What is the target, and how does the starting design sit on it? The target is HisH, the glutaminase subunit of bacterial imidazole glycerol phosphate synthase, an enzyme of histidine biosynthesis.

Target sequence: MNRLTVGLVDYGVGNLTSVTHALHDAGFRVRLAGDSTVLDACDVLLLPGVGAFPSAMKKLRDTGLDVYLRNAAKTNRPLLGICLGMQLLAEESFEMGHSKGLGILAGKVIPLRDTPWHIGWNSLKCTMSDSALHSSHGEFFYFNHSFALDGASEHVSAVTHVPGPVTAAVRHGRIAGLQFHPEKSQRAGTSLLRTLIQDIAHA

The binder is a nanobody, numbered sequentially along its chain.

Starting design: EVQLVESGGGQVETGGSLRLSCQASGSTFLVRLYAWFRQRPGKEREFVATIYTLTGATTYGSSVKGRFTISRDNAKSTVYLQMNSLKPEDTAVYYCYAVGFGWSSWGQGTQVTVSS

Modelled complex:
Amino acid sequence: MNRLTVGLVDYGVGNLTSVTHALHDAGFRVRLAGDSTVLDACDVLLLPGVGAFPSAMKKLRDTGLDVYLRNAAKTNRPLLGICLGMQLLAEESFEMGHSKGLGILAGKVIPLRDTPWHIGWNSLKCTMSDSALHSSHGEFFYFNHSFALDGASEHVSAVTHVPGPVTAAVRHGRIAGLQFHPEKSQRAGTSLLRTLIQDIAHA
Amino acid sequence: EVQLVESGGGQVETGGSLRLSCQASGSTFLVRLYAWFRQRPGKEREFVATIYTLTGATTYGSSVKGRFTISRDNAKSTVYLQMNSLKPEDTAVYYCYAVGFGWSSWGQGTQVTVSS
């Protein structure tokens, strides 16, 4: 069986070495590209994210990858967003004011409830009964964020607690998102990436 | 969950000032942010200002930064928008907006008209 190729979407973010290594460790080929011809040849698209929501959206618009990703979602391409990349899938964000997101998933990005930031290891509680995340229930993952996705409703596949519930993962068909950093979550992160990417590719 | 009622709109000349108020009622301790949006004639609603309830930090749309100030009086459960150096292009219906987990709420809007 041929190994899946993950298209790691490059819209001008910095060093993605940790993400690339985690994907290799999970058993995937990786293409880091901002070019639609290269990304069209990949089996699964991965949208990374670092920094602030407004600047990331500007970089996506300036490179035309905002249109590309919306079209990929419309044509049912498997798509995974991680950390800021998951948040970019939302309709809008209130980070540093207000910005429209990609609008691929329902919901809005708003501040955390009881703390200005959530940094460190925290456990995952899976909320979907038939989930690719099943084996990750109760495992610990690395979080580093100040805003969270709210209003994804039926698409929430996992939560964490800070101390109230915070969306940790979403799933809608072939589209998935993770608030945590699986590339920084050691063996639990590698196992999750392997299982989830295989699942969305073959959904 | 939170009800919002705006007031303070009206007519003012170019260069003038107005202060909008937004009275919040209900479970206001659940509010994560308050914002002002506006809808100019023939345009989509646009962001004006946000205040974050946990930190008190504020942010502004580029067209109003330096002229408008959002603030909050926790004791009165009231959010304000102080609008200075008003221009004709500030003419719009101004909406108060509140967001919490699982919900959001809009006010009904208040008209601001800036005459030449």

It covers a patch of target strands (K108, I110, P111, F147, D150) and nearby loops (E92 to K100, L112 to P116, G151). Binder L33 and Y97 lie on target F94, L33 also reaching I110. Framework F37 and F47 cover H98, and E44 forms a salt bridge with K100. From CDR2, Y52 hydrogen-bonds to the backbone of F94, M96 and G97, T59 sits by M96 and G97, and L54 rests on T115 and P116. In CDR3, V99 and F101 cover I110, while the backbone of G102 hydrogen-bonds to D150. Binder R32 crowds target R113, a like charge.

How are the verdicts reached? Each comes from scoring the interface of a predicted structure; nothing here is measured.

### F101L and G102K

Does the double mutation F to L at position 101 and G to K at position 102, in CDR3, confer improved recognition of the target? No, predicted recognition worsens greatly, and the running best stays the starting design. F101 had packed on target I110, R113 and D150, beside the G102 backbone bond to D150. The mutant has no reliably modelled pose, so its new contacts cannot be read. Lost aromatic bulk and a long charged chain replacing glycine are both plausible causes, and this mutant cannot separate them.

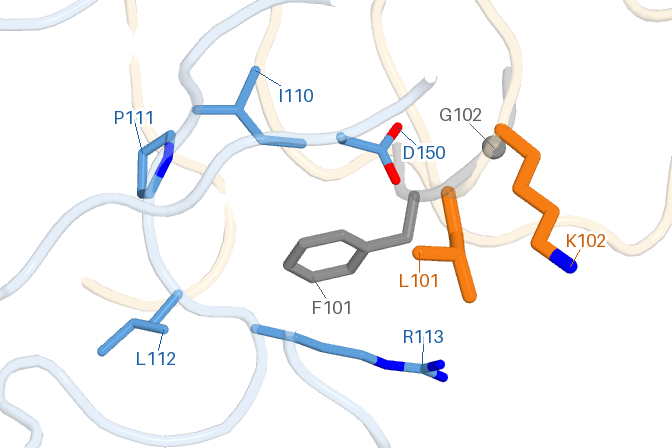
F101L and G102K near target I110, P111, L112, R113 and D150, with the old side chains gray, the new ones orange and the target's residues blue. Each close-up shows one of several predicted models, with close polar atoms joined by dashes; the description keeps to bonds found in a majority of the models.

### R32Q

Could you kindly advise me whether R to Q at position 32, in CDR1, weakens or strengthens the grip of this binder on the target? The prediction is that it strengthens it, and the mutant becomes the running best. R32 had pressed against target R113, positive beside positive. Q32 instead hydrogen-bonds to the backbone of P111 and L112. Probably the gain comes from removing the charge clash while keeping a polar side chain that can bond there.

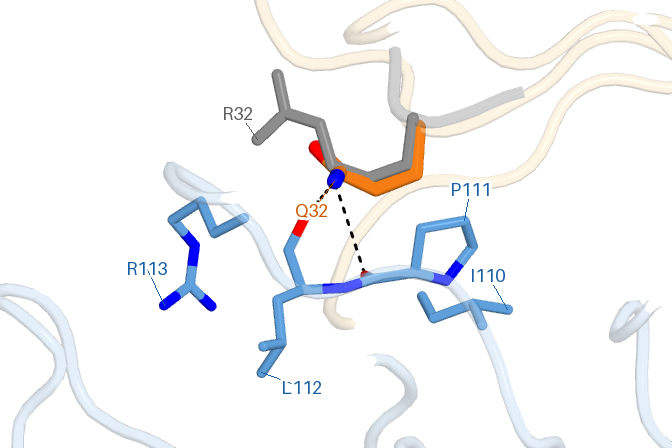
R32Q near target I110, P111, L112 and R113.

### T55S

Is binding to the target diminished in the T to S variant at position 55, in CDR2? No, it is predicted to be undiminished, at about the same level, and the running best stays in place. T55 only grazes target P116, and S55 makes no lasting contact at all. With so little at stake, a small polar residue giving way to a smaller one would be expected to matter little.

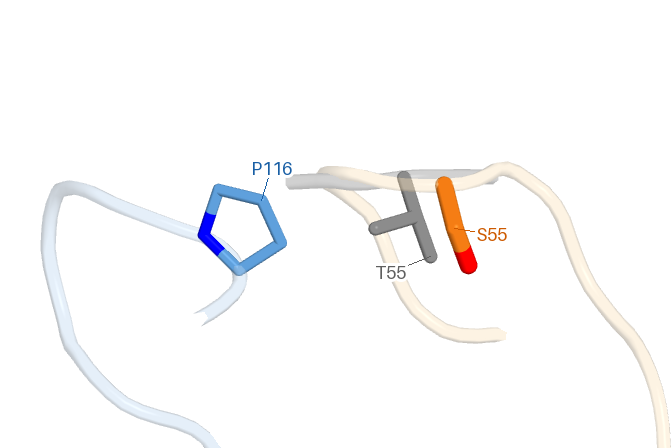
T55S near target P116.

### T50M and Y52R

Can you tell me whether the paired CDR2 mutations T to M at position 50 and Y to R at position 52 improve or worsen binding to the target? They worsen it, by prediction, and the running best is kept. M50 gains packing on F94 and G97, where T50 had made only slight contact. R52 keeps P111 but loses the packing on F147 and the hydrogen bonds to the backbone of F94, M96 and G97. T59 also loses its bond to G97. The lost tyrosine contacts are the likeliest reason, though the two mutations were not tested apart.

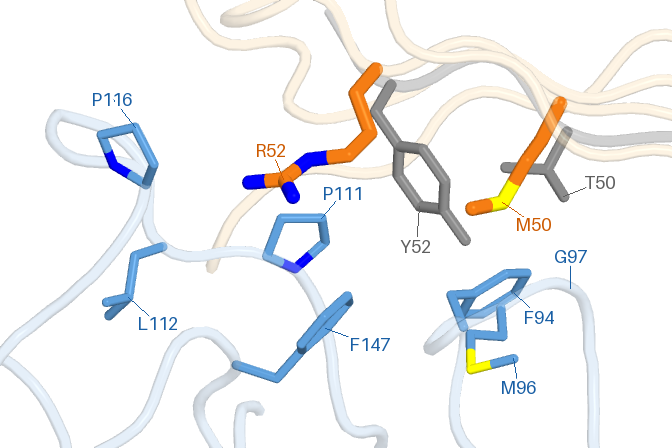
T50M and Y52R near target F94, M96, G97, P111, L112, P116 and F147.

### L54A

Does L to A at position 54, in CDR2, confer improved recognition of the target? No; predicted recognition is about the same, and the running best does not change. L54 packs on target T115 and P116, and A54 is too short to keep any steady contact. Q32 now also packs on R113. The lost contact apparently contributes little, since removing it costs nothing noticeable in the model.

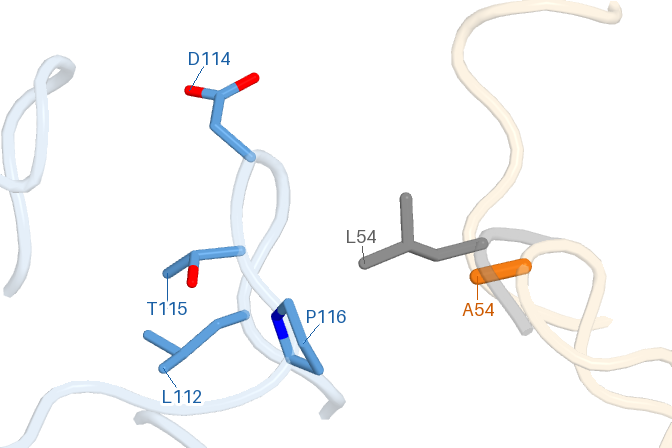
L54A near target L112, D114, T115 and P116.

### L33T

Could you kindly advise me whether L to T at position 33, in CDR1, weakens or strengthens the grip of this binder on the target? It is predicted to weaken it severely, so the running best stands. L33 packs on target F94 and I110, two hydrophobic side chains. With T33, the model settles on no dependable pose. A smaller, more polar side chain probably suits this greasy spot poorly.

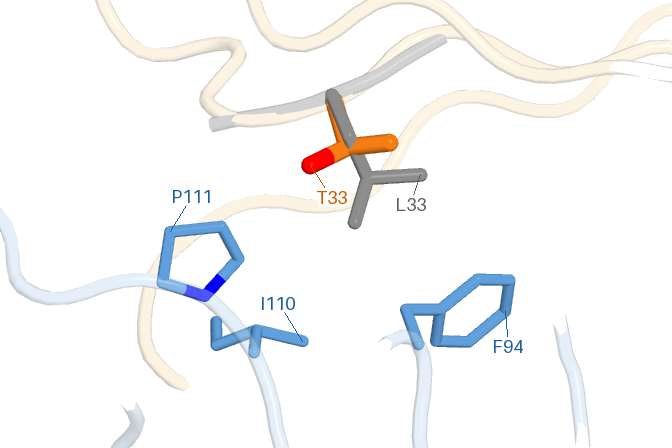
L33T near target F94, I110 and P111, with the variant laid onto the earlier design's pose.

### G100T

Is binding to the target diminished in the G to T variant at position 100, in CDR3? No, the computed binding is about the same, and the running best remains. Both G100 and T100 only brush target I110 and D150. Elsewhere, Q32 gains packing on R113 and loses its bond to the backbone of L112. The near-identical contacts at position 100 fit the flat result.

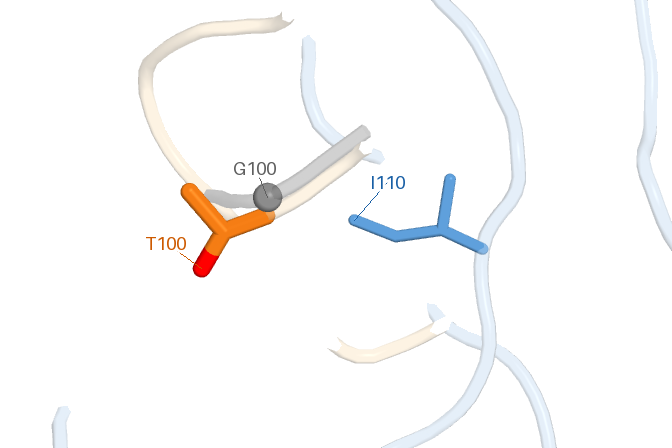
G100T near target I110.

### T59P

Can you tell me whether T to P at position 59, in CDR2, improves or worsens binding to the target? It improves it, according to the prediction, and this mutant is the new running best. T59 packs on target M96 and hydrogen-bonds to the backbone of G97. P59 gives up that bond but packs on both residues, and Q32 adds packing on R113. Nonpolar contact across M96 and G97 may be worth more here than the single bond.

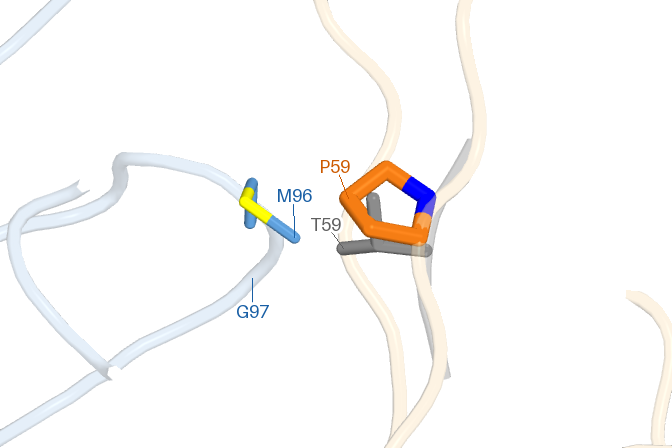
T59P near target M96 and G97.

### T50S and F101I

Does the pair T to S at position 50, in CDR2, and F to I at position 101, in CDR3, confer improved recognition of the target? No; recognition is predicted to be about the same, and the running best is retained. S50 loses the bond T50 made to the backbone of G97. I101 keeps R113 but drops I110, L112 and D150, and Q32 loses its bond to L112. So many losses might suggest a penalty, and the contacts do not explain why none appears.

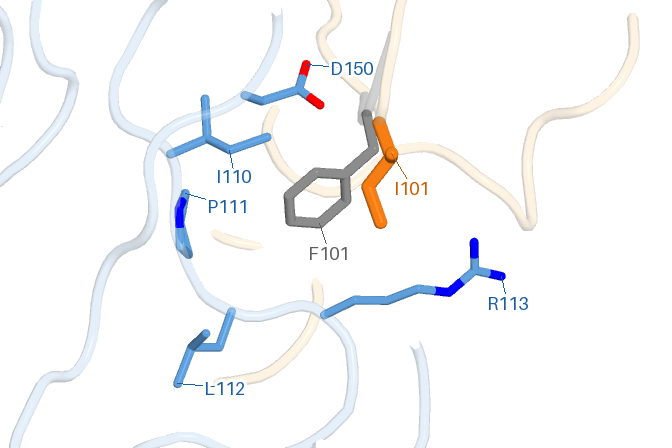
F101I near target I110, P111, L112, R113 and D150.

### G102N

Could you kindly advise me whether G to N at position 102, in CDR3, weakens or strengthens the grip of this binder on the target? Neither; the modelled grip is essentially unchanged, and so is the running best. The hydrogen bond to target D150 comes from the binder's backbone, and N102 still makes it. That probably explains the tolerance, even though Q32 loses its bond to L112.

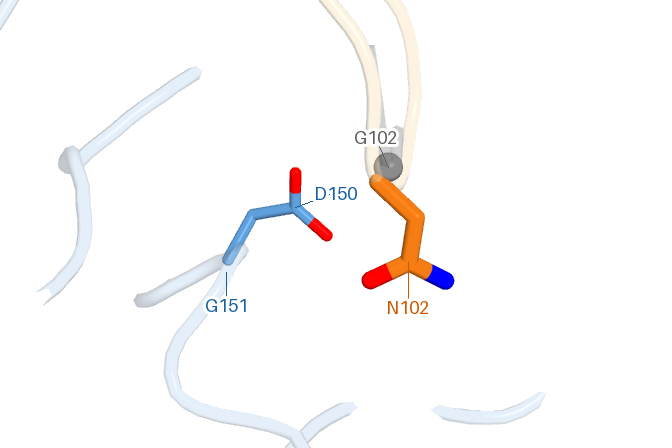
G102N near target D150 and G151.

### P59D and Y97N

Is binding to the target diminished in the variant carrying P to D at position 59, in CDR2, and Y to N at position 97, in CDR3? Yes, greatly diminished by prediction, and the running best holds. P59 had covered M96 and G97, and Y97 had packed on F94. In the mutant the binder adopts a different pose, with D59 against target F140 and N97 hydrogen-bonded to target W121. Two nonpolar contacts give way to polar side chains, which likely undermines the original site, but the share of each is unknown.

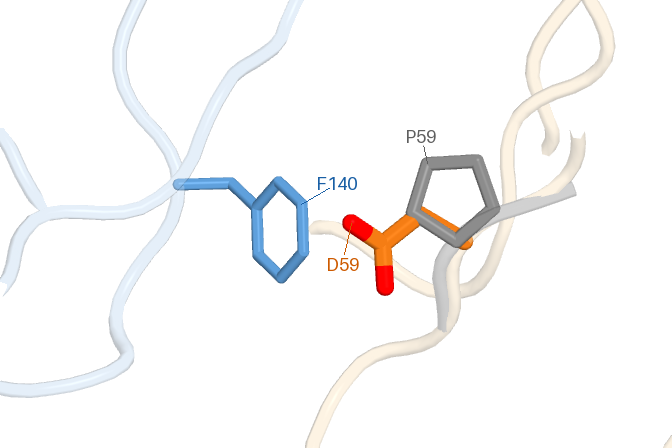
P59D near target F140, with the old binder laid onto the new pose.

### F29S

Can you tell me whether F to S at position 29, in CDR1, improves or worsens binding to the target? Neither; it looks neutral in the prediction, and the running best carries on without it. Neither F29 nor S29 has a steady target contact, so a change from large and aromatic to small and polar has little to disturb.

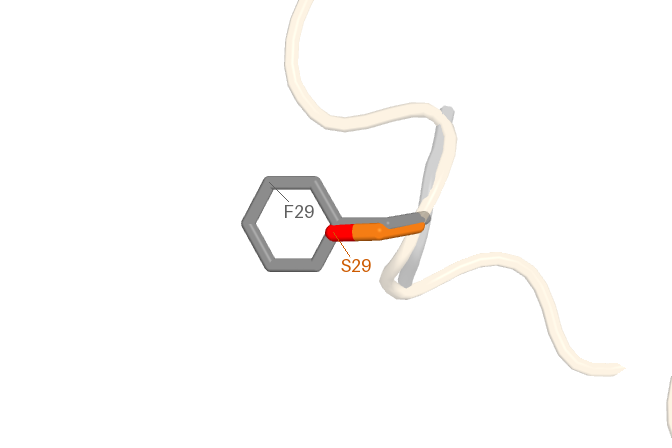
F29S, with no target residue close enough to be drawn.

### P59I

Does P to I at position 59, in CDR2, confer improved recognition of the target? No, predicted recognition worsens greatly, and the running best keeps P59. I59 still packs on target M96 but no longer on G97. The pose shifts, and L33 loses I110. Isoleucine is hydrophobic too, so greasiness alone seems insufficient here; the contact with G97 may also count.

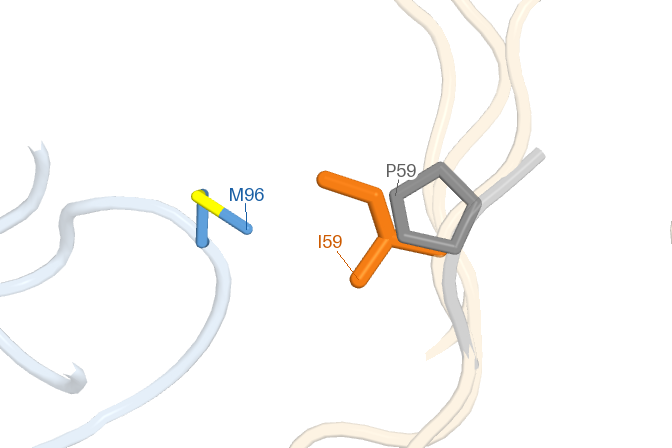
P59I near target M96, with the old binder laid onto the new pose.

### F29S and W103R

Could you kindly advise me whether F to S at position 29, in CDR1, together with W to R at position 103, in CDR3, weakens or strengthens the grip of this binder on the target? The pair is predicted to strengthen it, and becomes the running best. S29 grazes R113, and R103, like W103, only grazes D150. F101 loses I110 and D150, and Q32 loses its bond to L112. F29S alone was neutral, so the gain seems to need W103R, alone or in combination. A positive charge near acidic D150 may help, but the contacts do not establish it.

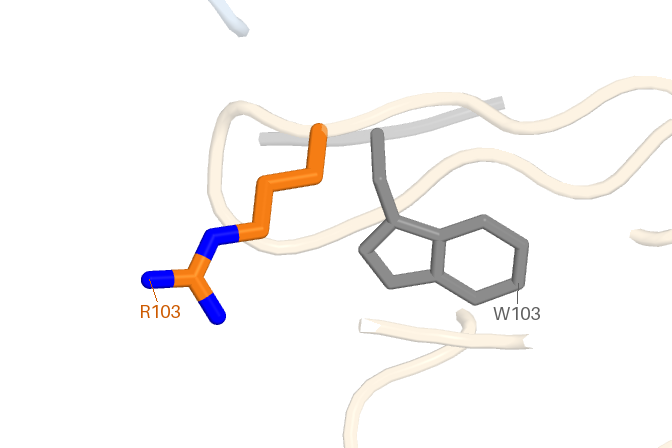
W103R, with no target residue close enough to be drawn.

### L33R

Is binding to the target diminished in the L to R variant at position 33, in CDR1? Yes, severely diminished in the prediction, and the running best is unchanged. L33 packs on target F94 and I110, and R33 leaves no pose the model can trust. A charged side chain is probably a poor match for that hydrophobic pair.

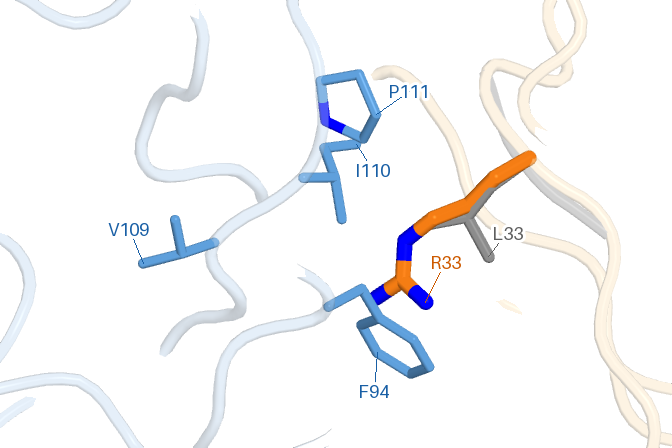
L33R near target F94, V109, I110 and P111, with the variant laid onto the earlier design's pose.

### S29I

Can you tell me whether S to I at position 29, in CDR1, improves or worsens binding to the target? Neither; it is predicted to be about neutral, and the running best keeps S29. Both side chains merely graze R113, so swapping polar for hydrophobic likely changes little at this edge.

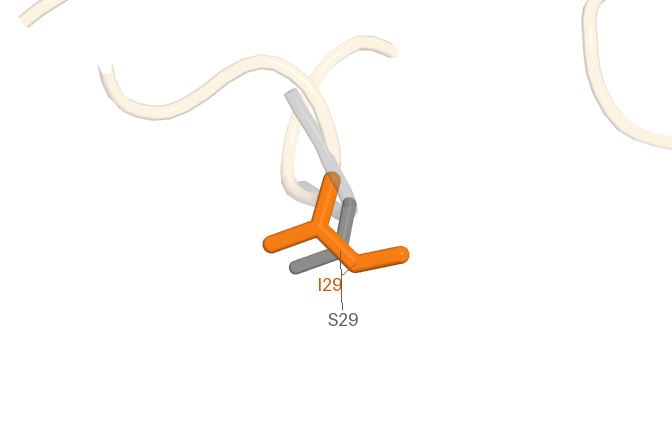
S29I, with no target residue close enough to be drawn.

### P59R and Y97K

Does the double mutation P to R at position 59, in CDR2, and Y to K at position 97, in CDR3, confer improved recognition of the target? No, predicted recognition worsens greatly, and the running best survives. P59 had packed on M96 and G97, and Y97 on F94; the mutant has no trustworthy pose. Two positive charges replacing nonpolar contacts are a likely cause, though neither mutation can be blamed singly.

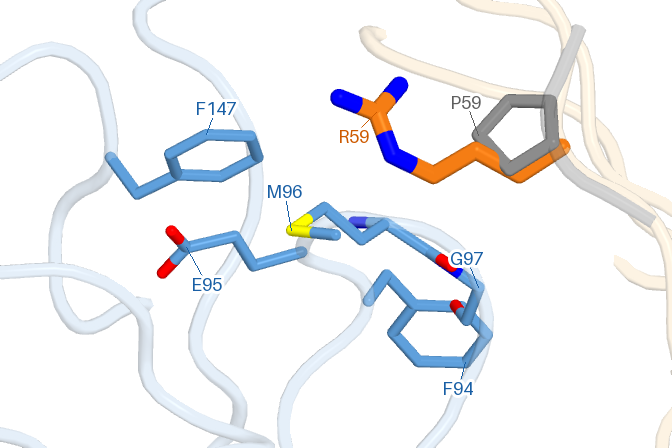
P59R near target F94, E95, M96, G97 and F147, with the variant laid onto the earlier design's pose.

### P59Q

Could you kindly advise me whether P to Q at position 59, in CDR2, weakens or strengthens the grip of this binder on the target? Neither; the expected grip is about the same, and the running best stays with P59. Q59 packs on both M96 and G97, just as P59 does, which probably accounts for the even result.

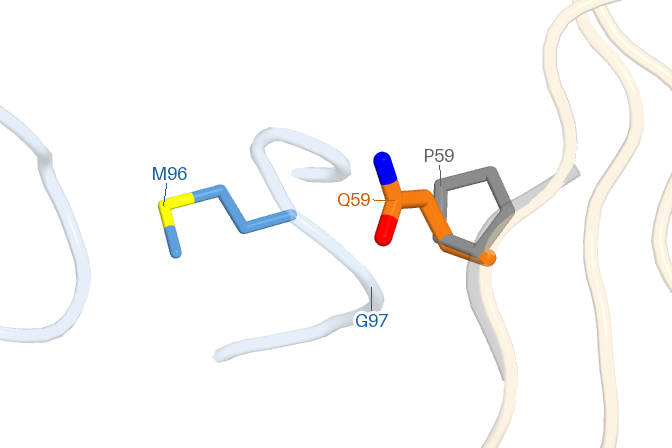
P59Q near target M96 and G97.

### The overall best

Which design finishes ahead? It is the mutant carrying R32Q, T59P, F29S and W103R, predicted to bind far better than the starting design, with a confidently modelled interface.

Final design: EVQLVESGGGQVETGGSLRLSCQASGSTSLVQLYAWFRQRPGKEREFVATIYTLTGATPYGSSVKGRFTISRDNAKSTVYLQMNSLKPEDTAVYYCYAVGFGRSSWGQGTQVTVSS

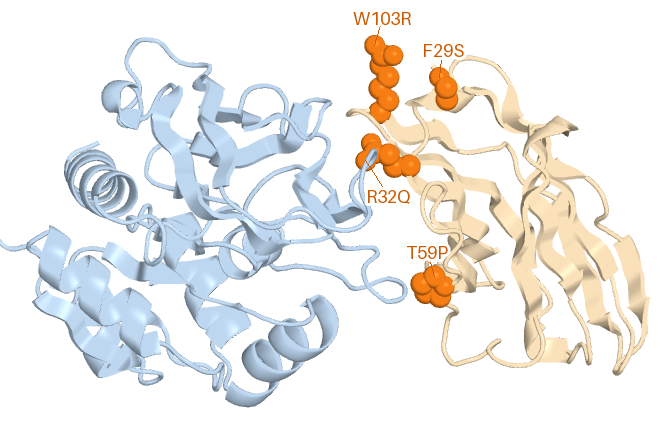
The whole final complex, target pale blue and binder pale orange, with the side chains that differ from the start as orange spheres.

### What this target wants

What do the predictions favor in a binder for this site? Above all, a hydrophobic side chain at position 33, against target F94 and I110: both threonine and arginine there are predicted to be very damaging. Y97 also packs on F94, and an aromatic looks sensible, but its polar replacements were only tried alongside changes at position 59.

At position 59, the predictions favor a side chain that covers both M96 and G97. Proline and glutamine do so about equally well, while isoleucine loses G97 and fares far worse. At position 52, tyrosine combines packing with bonds to the loop backbone, and arginine is best avoided, with the caution that T50M came with it.

Near target R113, a neutral polar residue such as Q32 is preferred to a positive one. At position 102, the backbone bond to D150 survives asparagine; lysine is suspect, but was tested only with F101L. Arginine at position 103 is worth keeping, though why it helps is unsettled.

Where is there freedom? Positions 29, 54, 55 and 100 tolerate the changes tried, so they offer room for other design needs.